Side-chain swaps in a minibinder for a MaoC-like protein

The starting design is an 80-residue minibinder that sits against a bacterial MaoC-like domain-containing protein, presenting a helix and a beta strand to its surface. Every structure and outcome here is a computed prediction, with no binding measurements behind it.

Target sequence: MARTFQVGDTFTHVRQCDRLRPVYYAGASGDYNPIHIDPEVGKLAGFDGVILQGLCTLGWAVEAVAVFVGDPGLVRRVRVRFSRPVLPEDTVTFQGRVTAIADGRLSTEVTATNQRGEPVLRGAVVETSLG

Starting binder sequence: GKLSFIANMERADGKKVIAEKLEENEKAVRIRVTFDGKETIYDVLMLDGLSPLQRLFRAEDFVEGKFPGIKKVEVDIKKD

This is the structural model for those sequences.
């Protein structure tokens, strides 16, 4: 059956940054910035240790939308600003809201908030094709 | 389906990084990165079994590692 969407539809998606995820992600992505690997570099930058790569967090936001629409192949545009790093052991809650449906495209705003109530992404919008 | 993309990224210092997929095979995605008026080609290695979208974001993560301080990202994606 064809999926139907309405402006105002919402969904929730949750991801956790496992303690060693920034190190594993560095190996997988090639992003070996020491801020993701060496806790002393993270501390010099003003954090409590290493931080997760921002594009991992973006990937989770896109995943949230892809699960909602049912097909990651429908993703067409992603826009985001990074406002706060995700730390090891953080849990990030992604809340999506459909804001527009026009010209065969569905636009979803995504908020991403850690377990302390702090936004980790700002202005995140994912546009998908309706098929 | 394979995906094509252009990623427009902006660092906290206001400088822009543009990454565009050129081609790909089972082991790598080749991208052109434009920064400070210069172009560099990278072959970004891929793990087996990644979806087309996962391959796209792995290539973009590689760019974050080369150009730290990315604050804004806008990606346009096209199905090949």
């Amino acid at each position: 059956m064809a999926r139907t969407f309405q402006v105002g539809d919402t969904f929730t998606h949750v991801r956790q940054c496992d303690r060693l995820r920034p190190v594993y992600y560095a190996g997988a992505s090639g992003d070996y910035n020491p801020i993701h690997i060496d806790p002393e570099v993270g501390k010099l930058a003003g954090f409590d240790g290493v931080i997760l790569q921002g594009l991992c967090t973006l990937g989770w936001a896109v995943e949230a939308v892809a699960v909602f629409v049912g097909d990651p192949g429908l993703v067409r545009r992603v826009r985001v600003r990074f406002s706060r790093p995700v730390l090891p052991e953080d849990t990030v809650t992604f809340q999506g809201r459909v804001t527009a449906i026009a010209d065969g495209r569905l636009s979803t705003e995504v908020t991403a908030t850690n377990q302390r109530g702090e936004p980790v992404l700002r202005g995140a919008v994912v546009e998908t094709s309706l098929g | 389906g394979k995906l094509s993309f252009i990623a427009n990224m902006e660092r906290a210092d206001g400088k822009k990084v543009i990454a565009e997929k050129l081609e790909e095979n089972e082991k790598a995605v080749r991208i052109r990165v434009t920064f400070d008026g210069k172009e560099t080609i990278y072959d970004v290695l891929m793990l087996d079994g990644l979806s087309p979208l996962q391959r796209l974001f792995r290539a973009e993560d590689f760019v974050e590692g080369k150009f730290p301080g990315i604050k804004k990202v806008e990606v346009d994606i096209k199905k090949d």

The binder's strand runs antiparallel to a target strand, with binder K71, V73, V75 and I77 making backbone hydrogen bonds to target F82, V80, V78 and R76, respectively. Alongside it, the binder's helix lays L53, F57, R58, D61 and E64 across a surface that includes the target's hydrophobic L55, L58 and V62 and its acidic D31. Each step makes one or two swaps in the template, meaning the best design so far, and is judged against it.

The first swap is V73L, in the binder's strand, where valine rests against target L58 and F82 and pairs its backbone with V80. The result is a predicted gain, and L73 enters the template. Leucine keeps the backbone bond but shows no new packing, so the contacts do not explain the improvement.

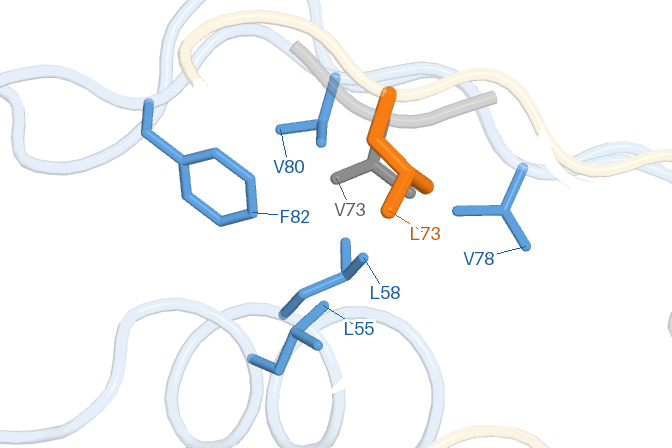
Binder swap V73L near target L55, L58, V80 and F82, with the old side chain gray, the new one orange and target residues blue. In every panel, a dashed line is a polar contact in that particular model; the description keeps to bonds found in a majority of the models.

Further along the strand, V75A replaces a valine that bonds through its backbone to target V78. This is predicted to be harmful, so valine stays. The backbone bond survives, and binder L50 and E60 even pick up contacts with target A28 and L55, respectively. Alanine favors strands less than valine does and fills less space, either of which could account for the loss.

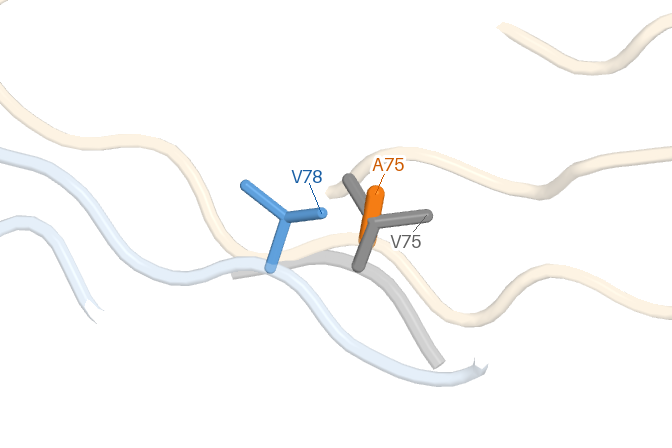
Binder swap V75A beside target V78.

In the helix, F57S removes an aromatic ring that lies against target L58 and V62. The swap is predicted to be tolerated, but brings no advantage, and the template keeps F57. Serine only grazes target Y25, and binder L47 loses touch with target A28. The ring's packing appears dispensable in this template.

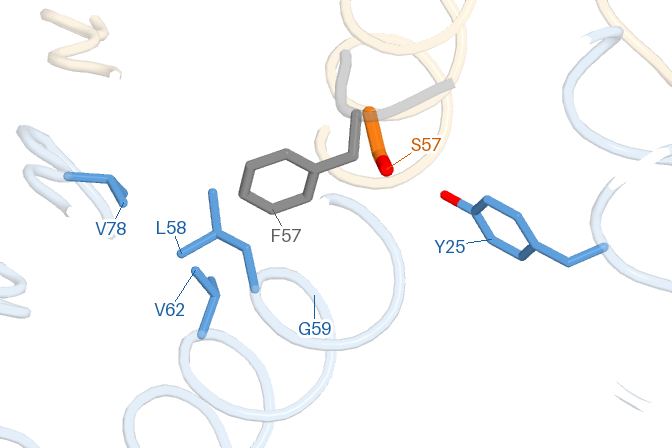
Binder swap F57S among target Y25, L58, G59 and V62.

The next step pairs L73V with V75I, at strand positions that hydrogen-bond to the backbone of target V80 and V78. Together they are predicted to be harmless, and the template is unchanged. Both bonds persist, and V73 touches target F82. Since valine at 73 was the poorer choice on its own, the larger isoleucine at 75 may be making up the difference.

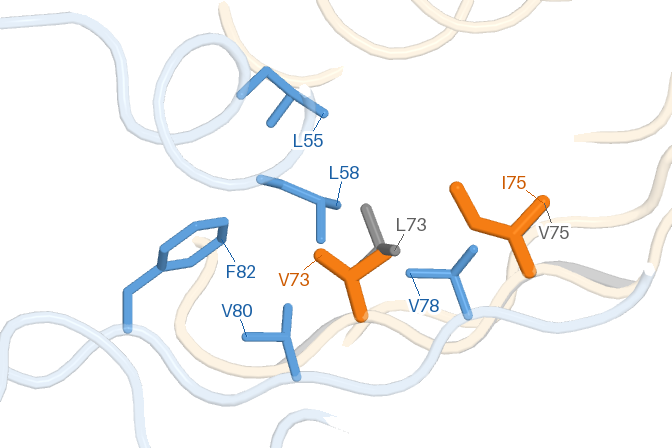
Binder swaps L73V and V75I near target L58, V78, V80 and F82.

F57Y and L73F also come together, changing the ring that meets target L58 and V62 and the leucine paired with target V80. The outcome is a predicted loss, and neither is kept. Y57 retains V62 but loses L58, while F73 reaches target L55 and L58, and binder V75 settles against target V78. The enlarged side chains may compete for space around L58, though neither swap can be blamed alone.

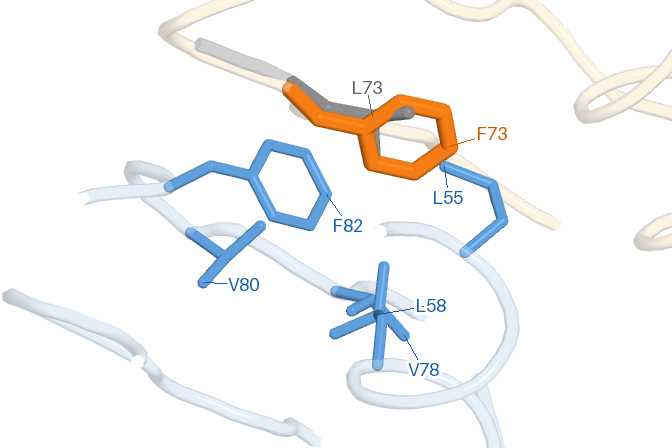
Binder swap L73F among target L55, L58, V80 and F82.

E60D shortens a helix glutamate that only brushes target L55. It is predicted to be damaging, and E60 remains. Aspartate finds no lasting contact and the binder shifts: its F57 trades target V62 for L55, its D61 stops packing against target Y25 and S29, and its L50 and Q54 meet target A28 and Y25. Aspartate is a poorer helix former than glutamate, which may be why so small a change unsettles its neighbors.

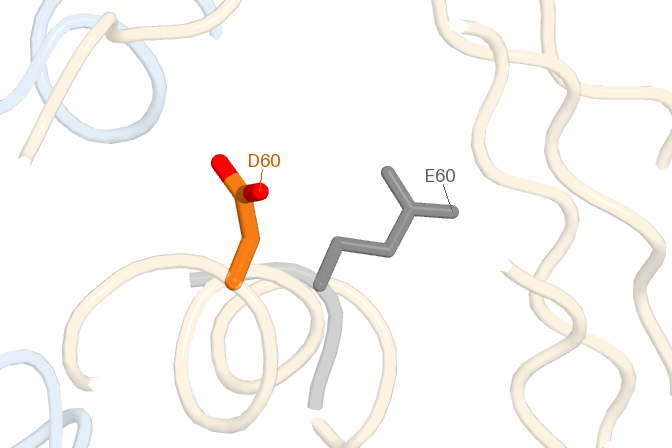
Binder swap E60D, with the old binder overlaid on the new pose.

At the strand's end, K79P replaces a lysine in glancing contact with target G73 and R76. This swap is predicted to be advantageous and is carried forward. Proline rests against R76, and binder R58 makes a hydrogen bond to the backbone of target A28. A likely benefit is the removal of a positive charge beside the target's arginine.

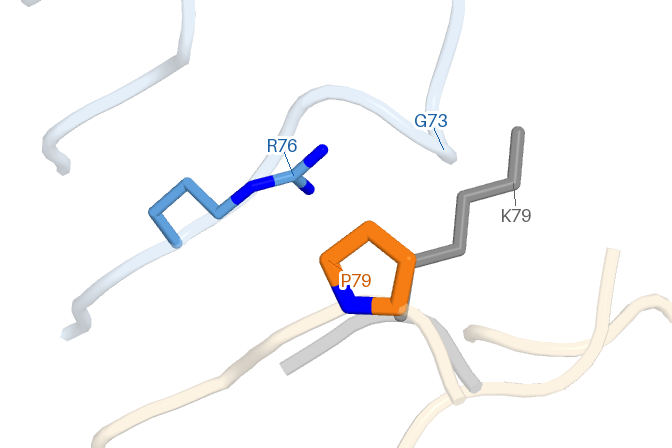
Binder swap K79P near target G73 and R76.

I77Q puts a polar amide in place of an isoleucine that packs against target V75 and R76 and bonds to the R76 backbone. A large predicted loss follows, and I77 stays. The variant cannot be placed on the target with any certainty, so its contacts are unknown. A hydrophobic, strand-favoring side chain probably anchors this end of the pairing.

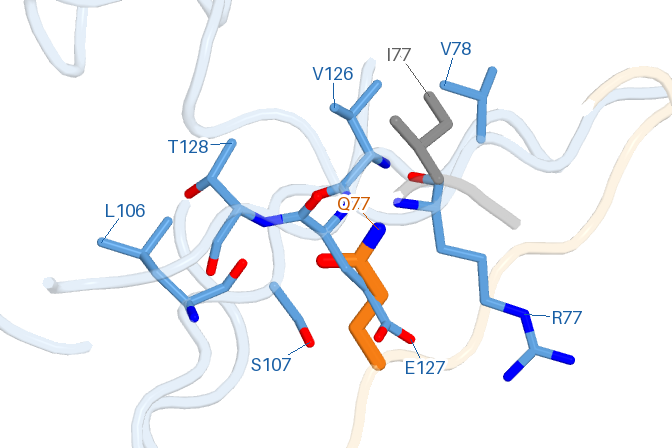
Binder swap I77Q overlaid on the earlier design's pose, near target R77, V78, L106 and V126.

Back in the helix, D61S changes an aspartate that hydrogen-bonds to target Y25 and lies against Y25, S29 and L55. It is predicted to be helpful, and S61 joins the template. Serine keeps the hydrogen bond and the packing with Y25 and S29. Binder F57 now reaches target L55, while binder R58 and E64 bond to the backbone of target G27 and L55, respectively. Shedding a negative charge near target D31 plausibly lets the helix seat better.

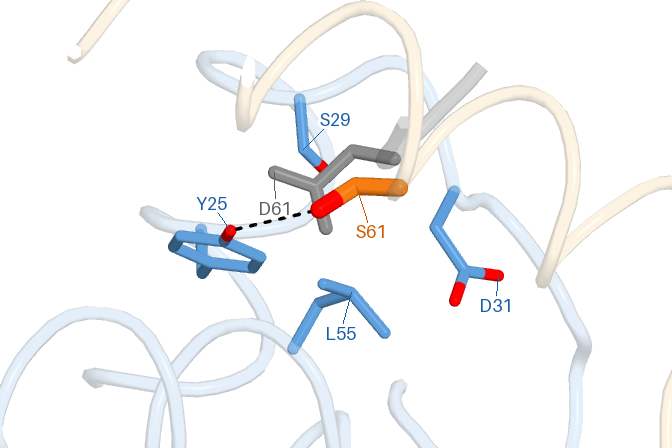
Binder swap D61S among target Y25, S29, D31 and L55.

L53M alters a helix leucine that touches target P72 and V75. The prediction is essentially unchanged, so leucine is retained. Methionine holds only V75. Elsewhere, binder L73 exchanges target L55 for V80, binder E64 loses its bond to L55, and binder I70 leaves target F82. Either hydrophobic side chain seems adequate at this edge of the interface.

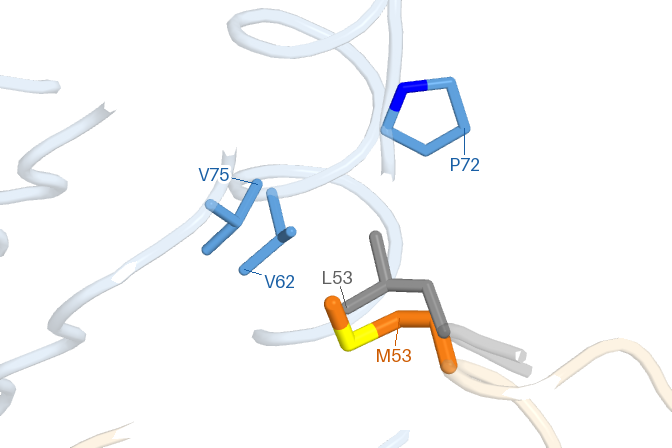
Binder swap L53M near target V62, P72 and V75.

With F57D, a carboxylate replaces the ring that now covers target L55, L58 and V62. This is predicted to be severely damaging, and the template keeps F57. The binder adopts a different pose, in which D57 hydrogen-bonds to target Y25 and lies against Y25, L55 and the like-charged D31. Because serine was tolerated here, albeit in an earlier template, the likelier problem is charge on a hydrophobic patch rather than the missing ring.

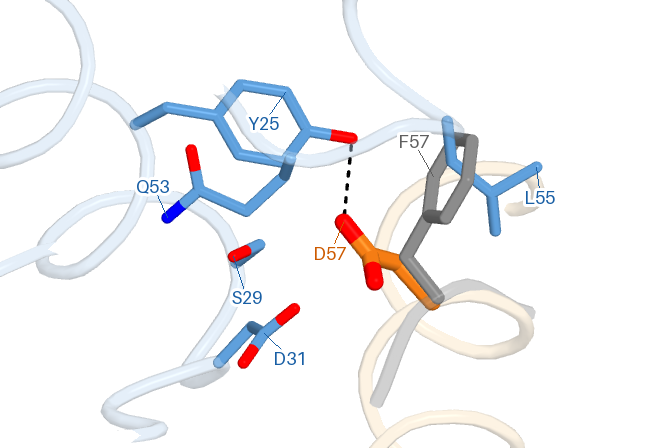
Binder swap F57D near target Y25, D31 and L55, with the old binder overlaid on the new pose.

E74I replaces a strand glutamate that lies along target R77 and R79 and forms a salt bridge with R77. The swap is predicted to be harmless, and E74 stays. Isoleucine touches only R79, and binder R58 loses its bond to target G27. The salt bridge may be worth little, or isoleucine's preference for strands may offset its loss.

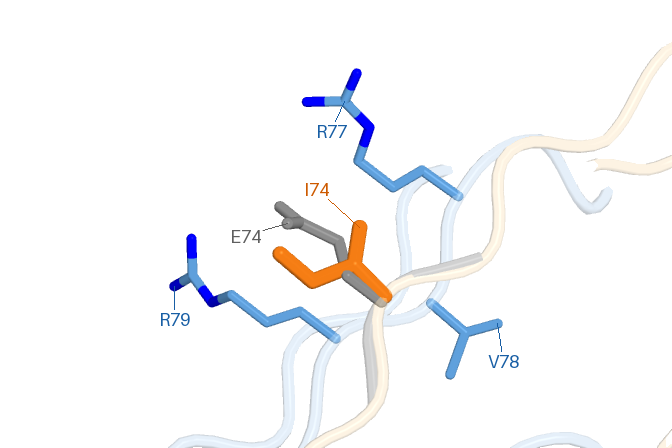
Binder swap E74I beside target R77, V78 and R79.

E64F changes a helix glutamate that contacts target L55, bonds to its backbone and sits near target D31. Here there is a predicted gain, and F64 becomes part of the template. The ring packs against target L55 and F82, although packing lapses between binder R58 and target A28, binder S61 and target Y25, and binder I70 and target F82. The swap probably helps by covering hydrophobic surface while removing repulsion from D31.

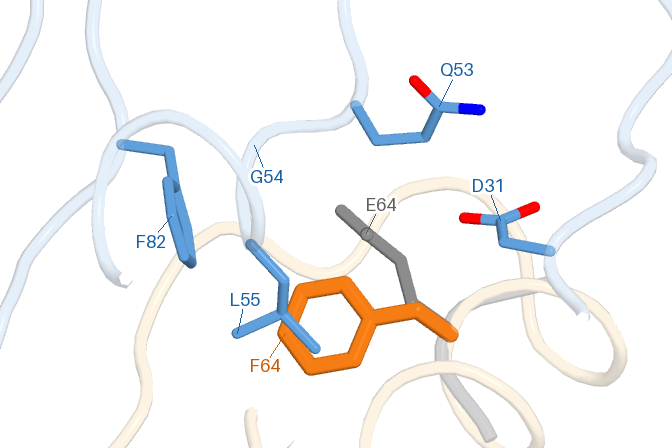
Binder swap E64F among target D31, L55 and F82.

D76N neutralizes a strand aspartate that forms a salt bridge with target R77. It is predicted to be tolerated, leaving the template as it is. Asparagine still lies against R77 without the charge pairing, suggesting that this bridge contributes little, as is common for salt bridges exposed to water.

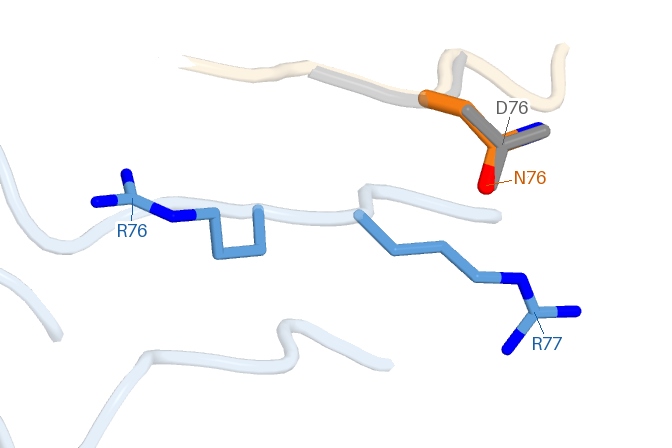
Binder swap D76N beside target R76 and R77.

At the other end of the strand, K71V replaces a lysine whose backbone pairs with target F82. Neither a gain nor a loss is predicted, and K71 remains. Valine makes the same bond, as might be expected of a contact that runs through the main chain.

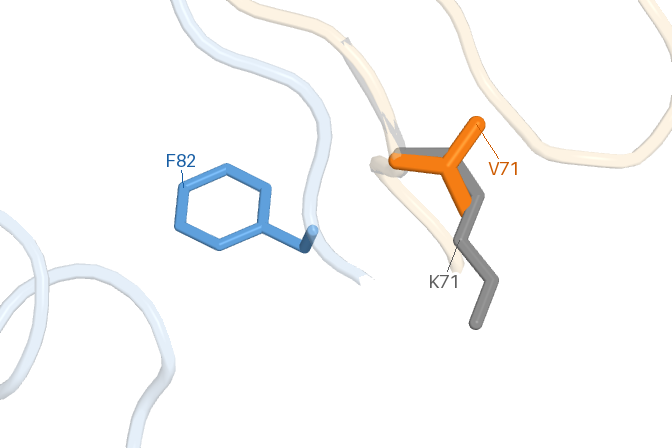
Binder swap K71V beside target F82.

E60M and G65L change two helix residues that only skim the target, the glutamate at L55 and the glycine at D31. The pair is predicted to be advantageous, and both are adopted. M60 still just brushes L55, whereas L65 packs against target N33. Binder L73 gains contact with target V80, and binder L53 eases away from target P72. The new packing, a steadier helix without glycine and the loss of a negative charge could all contribute, but the credit cannot be assigned to either swap.

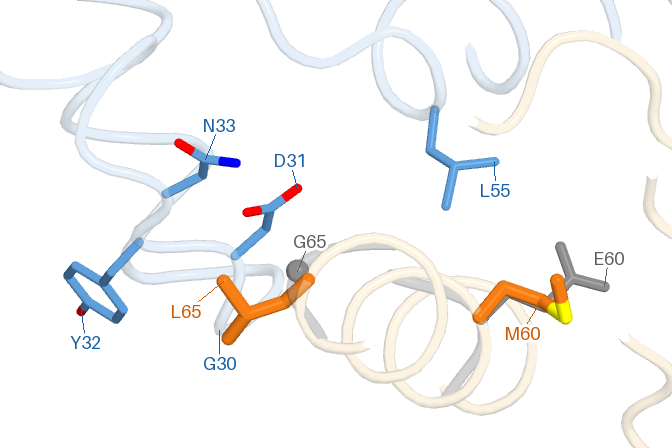
Binder swaps G65L and E60M near target D31, Y32, N33 and L55.

P79E replaces the proline resting against target R76. The swap is predicted to be harmless, and proline keeps its place. Glutamate forms a salt bridge with R76. That such different residues do about equally well supports the idea that the earlier gain came from removing lysine.

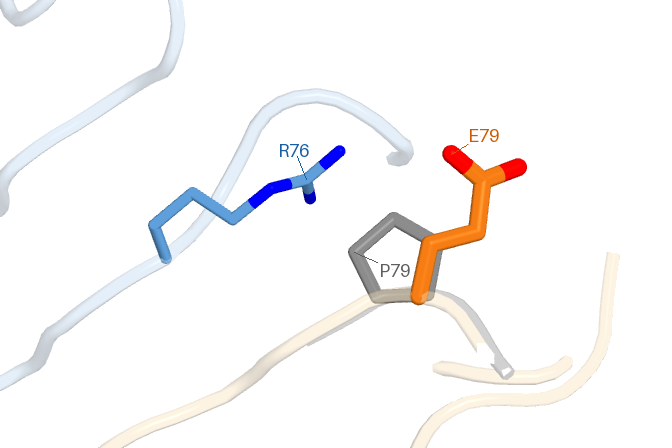
Binder swap P79E beside target R76.

L53V shortens a leucine that by now makes only faint contact with target V62, P72 and V75. It is predicted to be tolerated, and L53 stays. Valine meets P72, and binder D76 packs against target R77. Position 53 seems indifferent to the exact shape of its hydrophobic side chain.

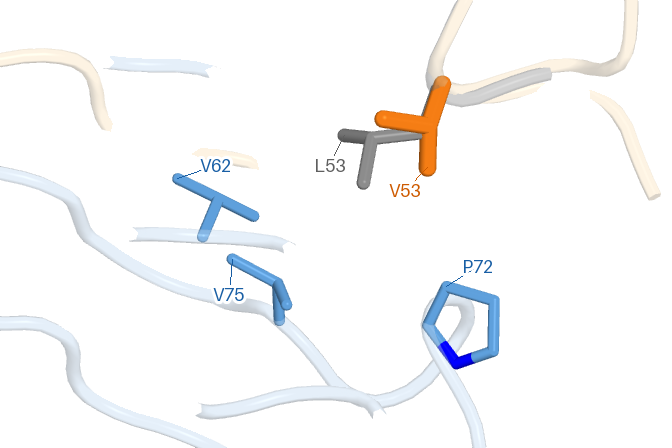
Binder swap L53V near target V62, P72 and V75.

The best design overall carries E60M, D61S, E64F, G65L, V73L and K79P. It represents a large predicted gain over the start, and its interface is modelled with confidence.

Final binder sequence: GKLSFIANMERADGKKVIAEKLEENEKAVRIRVTFDGKETIYDVLMLDGLSPLQRLFRAMSFVFLKFPGIKKLEVDIKPD

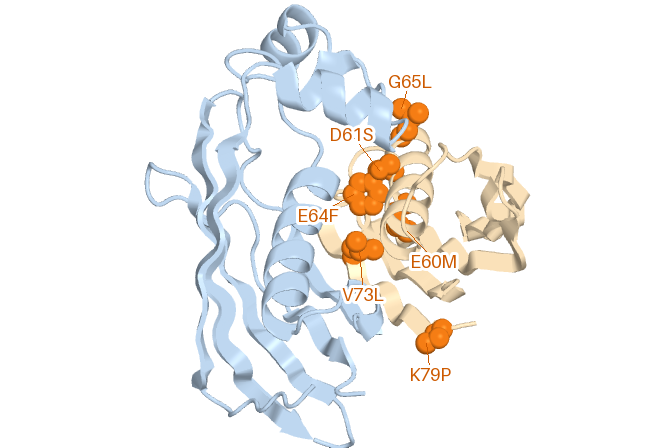
The whole final complex, with the target pale blue, the binder pale orange and side chains that differ from the start as orange spheres.

Against this target, the predictions favor a binder strand that pairs through its backbone with target R76, V78, V80 and F82 and carries substantial hydrophobic side chains. On the binder, that means isoleucine at 77, valine rather than alanine at 75, and leucine at 73, although valine at 73 serves when paired with isoleucine at 75. Binder positions 53, 71, 74 and 76 are more forgiving, and either salt bridge to target R77 can be given up singly. At binder position 79, proline or glutamate is preferable to lysine.

On the binder's helix, the predictions favor a small, neutral serine at 61 against target S29, and phenylalanine at 64 over target L55 and F82. Methionine at 60 and leucine at 65 are favored as a pair, while binder R58 ties the helix to the backbone of target G27 and A28. Binder F57 covers target L55 and L58, though serine was tolerated there. The choices to avoid are aspartate at 57 or 60, glutamine at 77, tyrosine at 57 combined with phenylalanine at 73, and acidic side chains facing the target's D31.